Scientist: What is the target, and where does the binder sit?

Colleague: It is a RidA family protein from Bacteroidota. The site is a helix bearing several charged side chains, together with neighbouring loops and strands. Every structure and outcome here is computed, not measured.

Scientist: The target sequence is: MSKQIINTAHAAKPIGPYNHSVRYGNLLFTSGQIALDLNGKLIQDSIEDETHQVFKNLKAILREAGLDFNNVIKVSIFLKHMSDFEVVNSVYGKYFKSDTAPARETVQVAKLPKDVNIEISLIAGLD

The starting design, a 71-residue minibinder, is: GPSVDERWRARREFVKFELKALREIYAARNGGDPDDPNLLSYDEYWDLHDELPDEERAAIKREFLAEWRAR

Predicted structure:
Amino acid sequence: MSKQIINTAHAAKPIGPYNHSVRYGNLLFTSGQIALDLNGKLIQDSIEDETHQVFKNLKAILREAGLDFNNVIKVSIFLKHMSDFEVVNSVYGKYFKSDTAPARETVQVAKLPKDVNIEISLIAGLD
Amino acid sequence: GPSVDERWRARREFVKFELKALREIYAARNGGDPDDPNLLSYDEYWDLHDELPDEERAAIKREFLAEWRAR
Repeated sequence: MSKQIINTAHAAKPIGPYNHSVRYGNLLFTSGQIALDLNGKLIQDSIEDETHQVFKNLKAILREAGLDFNNVIKVSIFLKHMSDFEVVNSVYGKYFKSDTAPARETVQVAKLPKDVNIEISLIAGLD
Repeated sequence: GPSVDERWRARREFVKFELKALREIYAARNGGDPDDPNLLSYDEYWDLHDELPDEERAAIKREFLAEWRAR
């Protein structure tokens, strides 16, 4: 099977040479999302609001492929500051229930694009 | 059974079906033409979607699947 490019008008446009997501076989791979809104503005009033905007972008990307958060099998979270972990985890828990939550990793990084505090990518599937 | 491509198409077609179902609910409450794709903004769509009980959303999905299988 060849890869299929999937983009949505309801998440911030890519800021480089990538697409919102790529489908291959029964899997969907999203680009890492940062908290850009549809007008290209960064949402940084709080780590809570920043994290919610990232999830808003991911929701739109999944929906364009006909999926929702229940289809997610892997989450990668990249944090500027590990001290944000508890707040990020609290927001995260509004999108995933612990008995069905996907695999996850969370790491601290030296720097993220546009010097944001969080970036998240997903792997999702048809089942 | 259905191919991977058919399963992906079914999911995309479900999104369209659900949008129409939510426009019908909105129109019944507030007026407007449920066939107008601009009746609801993206944010209004999600507000209504999230307001619905889980069982009502599941009923929309069951209705879609019944129509999809009849094709």

What does D43->L, in the binder's second helix, do?

Colleague: It is predicted to be harmful. D43 forms a salt bridge with target K56, whereas leucine finds no lasting partner. Losing the charge pair probably explains the cost. The starting design remains the reference, the best so far, on which each new edit is made.

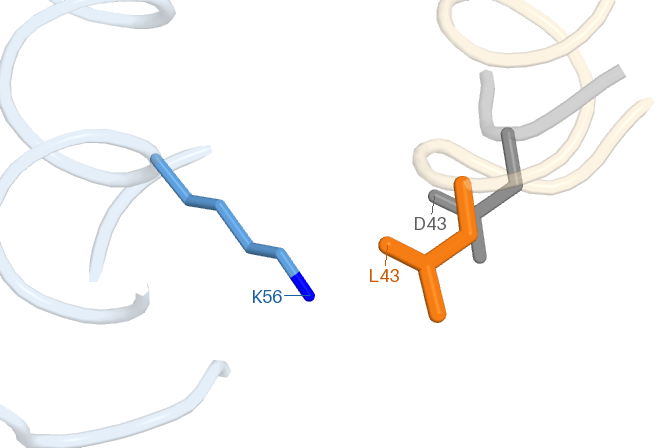
D43->L beside target K56, with the old side chain gray, the new one orange and target residues blue. Each close-up shows one of several predicted models, with close polar atoms joined by dashes; only those that persist from model to model count as bonds in the text.

Scientist: How about V4->L, Y45->T and D50->F together?

Colleague: Predicted binding is about the same, so the reference stays. In the first helix, L4 adds target N26 to valine's contact with G25. In the second, T45 gives up tyrosine's hydrogen bond and packing with target R63, and F50 trades a salt bridge to target K59 for contact with Y95. Binder V15 also reaches target G66, while binder R11 loses its hydrogen bond there. Gains and losses may cancel.

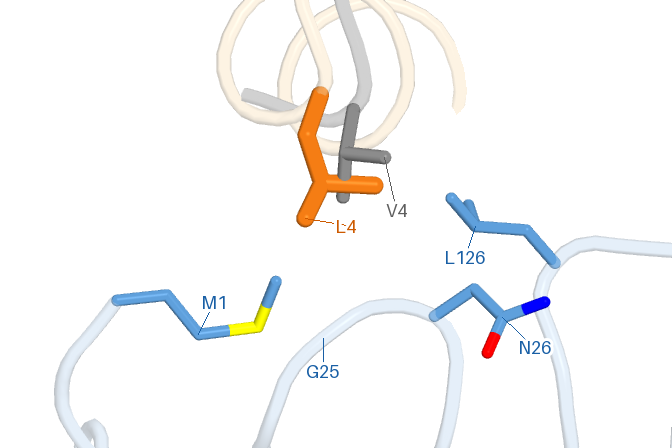
V4->L near target G25, N26 and L126.

Scientist: And V4->Q, V15->D and D43->R?

Colleague: That is a far poorer predicted binder. The original residues touch target G25, R63 and K56, respectively, but the variant cannot be placed reliably. Arginine might repel K56, and aspartate may pack less well than valine, though no single edit can be blamed.

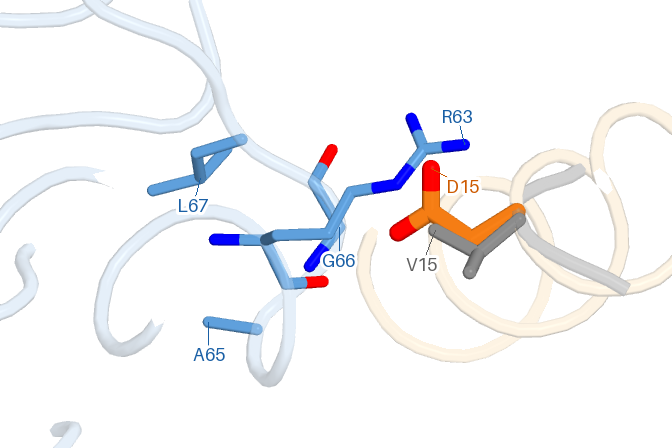
V15->D, laid onto the reference pose, near target R63, A65, G66 and L67.

Scientist: What about V4->E, R7->Y and D43->E?

Colleague: They are predicted to destabilize the complex greatly. In the reference, V4 rests against target G25, R7 lies along target L126, and D43 pairs with target K56. Again the variant has no trustworthy pose, so its contacts cannot tell us why.

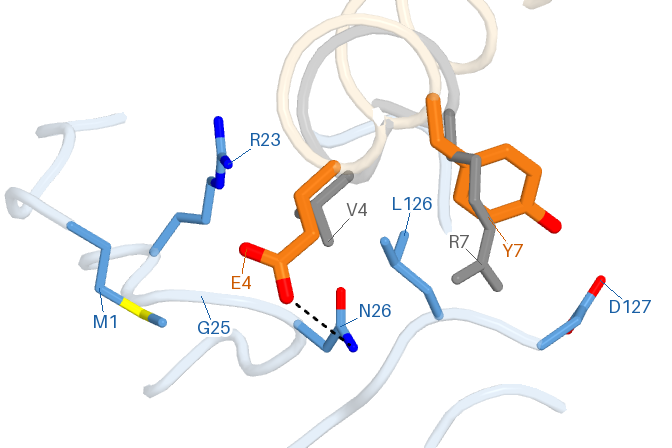
V4->E and R7->Y near target G25, N26, L126 and D127.

Scientist: What happens with W8->F, in the first helix?

Colleague: It is predicted to be helpful, and becomes the reference. Phenylalanine keeps tryptophan's packing against target R23, N26, L67 and L126, but loses A65 and the hydrogen bond to the G25 backbone. Binder R12 now touches A65 and forms a salt bridge with target E64, although binder D50 loses its bridge to K59. The smaller ring may leave room for R12 to settle in.

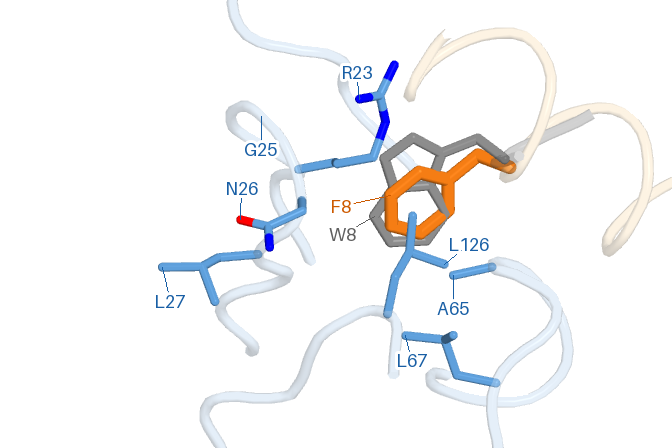
W8->F among target R23, G25, N26, A65, L67 and L126.

Scientist: And S41->T, in a binder loop?

Colleague: Predicted binding is poorer, so serine stays. Neither residue has a steady contact with the target, but binder V15 loses its packing against target R63. The branched threonine may shift the loop and nearby helices.

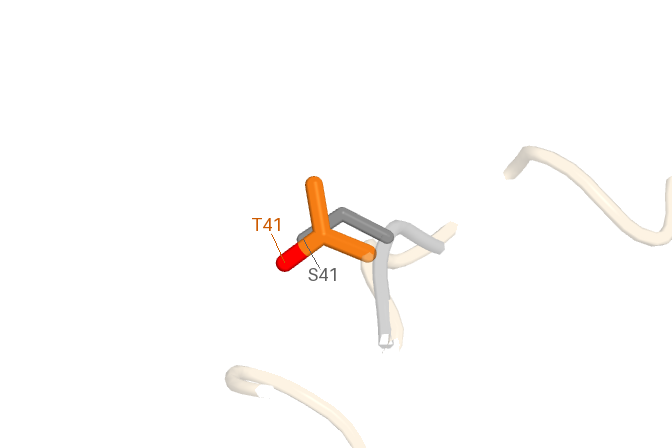
S41->T, with no target residue close enough to draw.

Scientist: What does another loop edit, G32->L, do?

Colleague: It is predicted to stabilize the complex and is carried forward. Position 32 has no lasting target contact before or after. Elsewhere, binder D50 regains its salt bridge to target K59, while D43 loses its own to K56. The effect is presumably indirect, and that exchange does not clearly explain it.

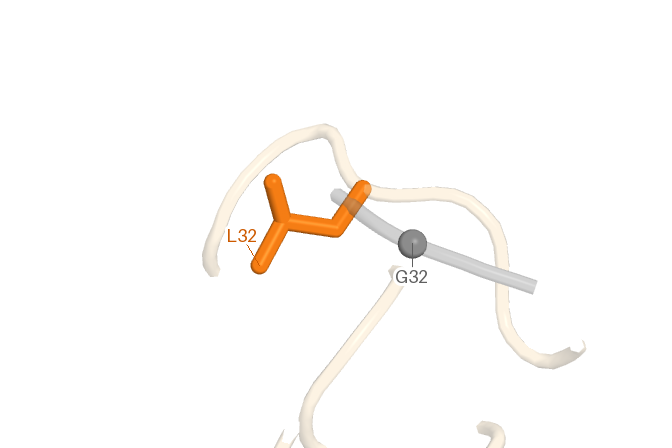
G32->L, with the old binder laid onto the new pose and no target residue nearby.

Scientist: How does N38->D fare?

Colleague: It is predicted to be harmless, with no gain to keep. This loop position engages the target with neither the amide nor the acid.

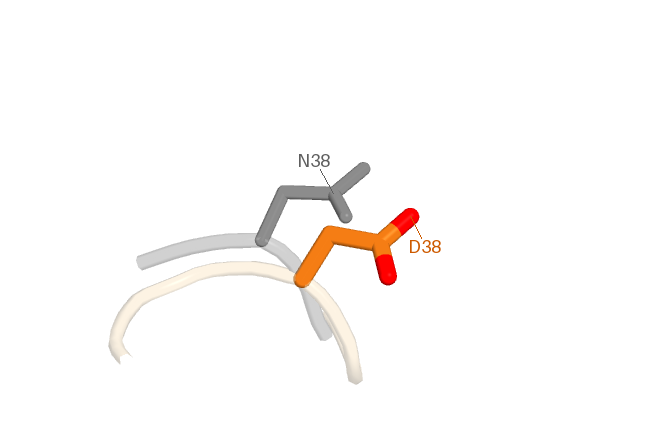
N38->D, with no target residue in drawing range.

Scientist: And its neighbour, P37->E?

Colleague: Predicted binding is essentially unchanged, and so is the reference. Neither residue holds on to the target, and the loop seems to tolerate losing proline's rigidity.

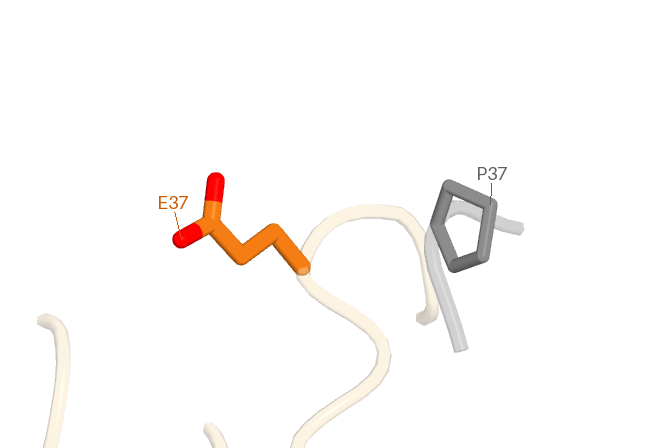
P37->E, with the old binder laid onto the new pose and no target residue close by.

Scientist: What comes of V4->P, Y42->D and W46->E in one round?

Colleague: The set is predicted to be very harmful. P4 keeps the contacts valine now has with target G25 and N26. In the second helix, D42 retains target H10 but loses A60, and E46 retains target K59 but loses R63. Smaller acids probably cover the target helix less well than aromatic rings, though proline could also contribute.

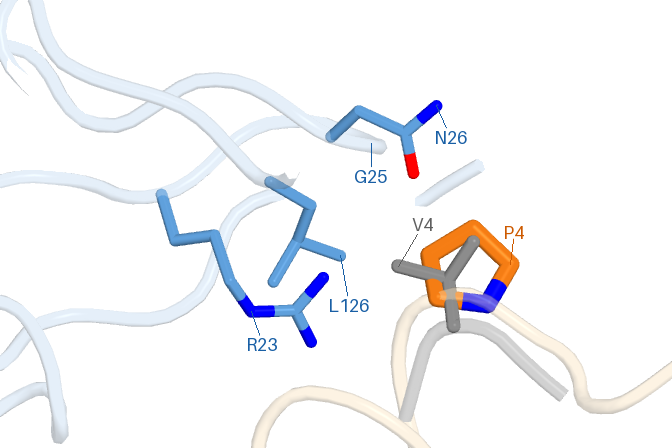
V4->P near target R23, G25, N26 and L126.

Scientist: What about D5->E, in the first helix?

Colleague: It is predicted to be neutral and is not kept. Both acids form a salt bridge with target R23, so either length appears to serve.

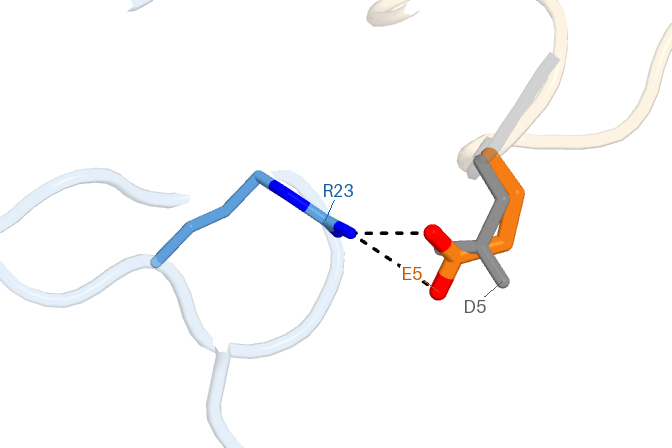
D5->E beside target R23.

Scientist: And F8->W, restoring the tryptophan?

Colleague: That is predicted to destabilize the complex. Tryptophan recovers target A65 and the hydrogen bond to G25, while binder V4 loses target N26. Both directions of this swap favor phenylalanine, suggesting that fit matters more here than the extra hydrogen bond.

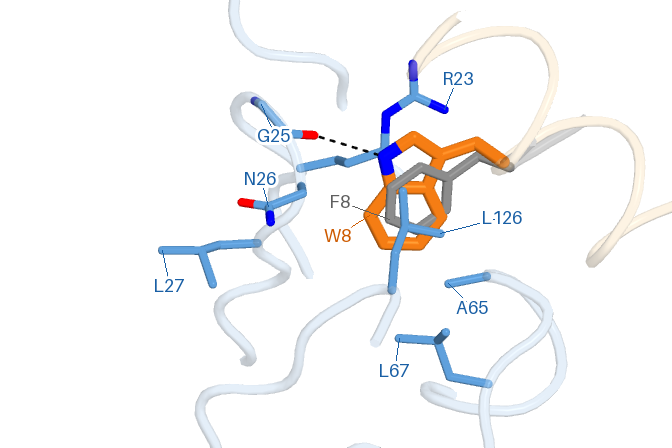
F8->W among target R23, G25, N26, A65, L67 and L126.

Scientist: What does Y42->D do alone?

Colleague: It gives a poorer predicted binder. Aspartate still touches target H10 but loses A60, and binder W46 slips off target K59. The tyrosine ring may therefore both pack and support its neighbour. The drop is smaller than with V4->P and W46->E included, so at least one of those probably adds harm.

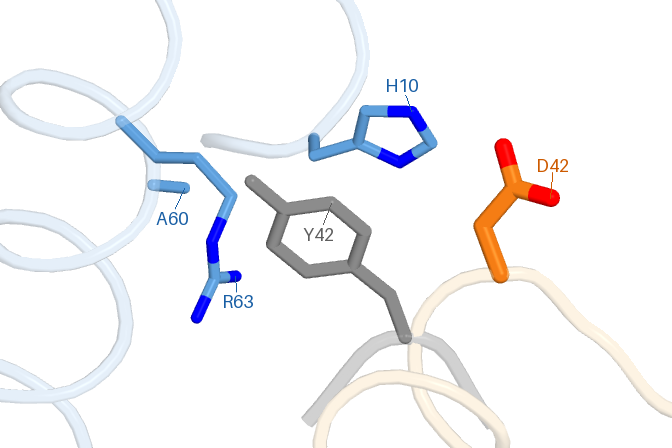
Y42->D near target H10, A60 and R63.

Scientist: How about R12->H, in the first helix?

Colleague: Predicted binding falls sharply. Histidine keeps the hydrogen bond to the backbone of target E64, but loses the salt bridge to its side chain and the packing against A65. Being shorter and mostly uncharged, it probably cannot do all of arginine's jobs.

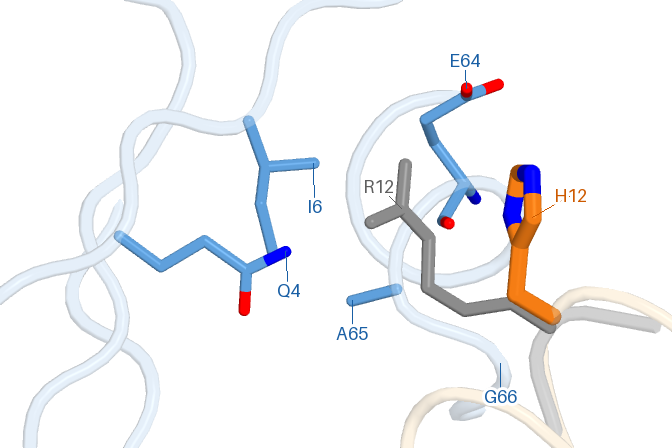
R12->H near target Q4, I6, E64, A65 and G66.

Scientist: And E18->L, Y45->L and W68->Y, one in each helix?

Colleague: Together they make a better predicted binder, which becomes the reference. None of these positions has a steady target contact just before or after the change. E18 and Y45 engage target R63 in the starting design, but no longer do by this round. The contacts do not explain the gain, and no one edit can take the credit.

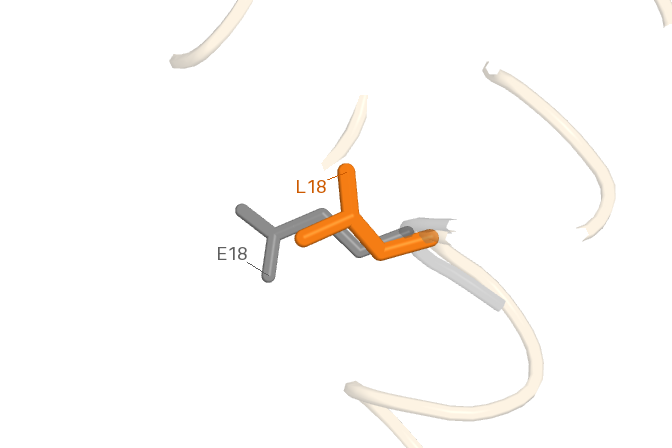
E18->L, with no target residue near enough to show.

Scientist: What does R11->F, in the first helix, do?

Colleague: It is predicted to be strongly destabilizing. Phenylalanine still packs against target G66, L67 and L126, but cannot donate arginine's hydrogen bond to the G66 backbone. The second helix changes too: binder Y42 loses target A60, and W46 and D50 lose K59, although D43 regains K56. R11 may help position the whole binder.

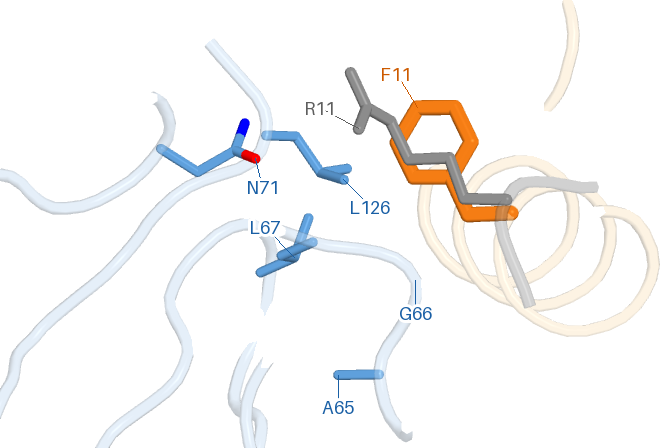
R11->F near target G66, L67, N71 and L126.

Scientist: Which design is best overall?

Colleague: The one carrying W8->F, G32->L, E18->L, Y45->L and W68->Y. It is a far better predicted binder than the start, with a confidently modelled interface.

Its sequence is: GPSVDERFRARREFVKFLLKALREIYAARNGLDPDDPNLLSYDELWDLHDELPDEERAAIKREFLAEYRAR

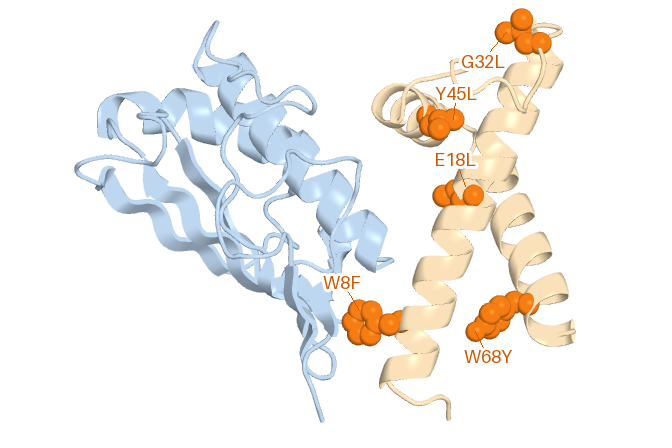
The final complex, with the target pale blue, the binder pale orange and side chains that differ from the start as orange spheres.

Scientist: So what does this target want from a binder?

Colleague: On the first helix, the predictions favor phenylalanine over tryptophan at position 8, against target R23, N26, L67 and L126. They favor arginines at 11 and 12, which combine packing with hydrogen bonds to the target backbone at G66 and E64; R12 also pairs with E64's charge. Around these, binder V4 touches target G25 and N26, either acid at 5 meets target R23, and binder R7 meets target L126 and D127.

On the second helix, they favor aromatic rings, with Y42 against target H10 and A60, and W46 along target K59 and R63, though W46 is never edited alone. An acid at 43 or 50 pairs with a target lysine, D50 with K59 in the final design.

They argue against replacing the arginines at 11 and 12 with rings, or the second helix's interface rings with acids. Positions without target contacts also deserve care: the predictions prefer leucine to glycine at 32, and serine to threonine at 41.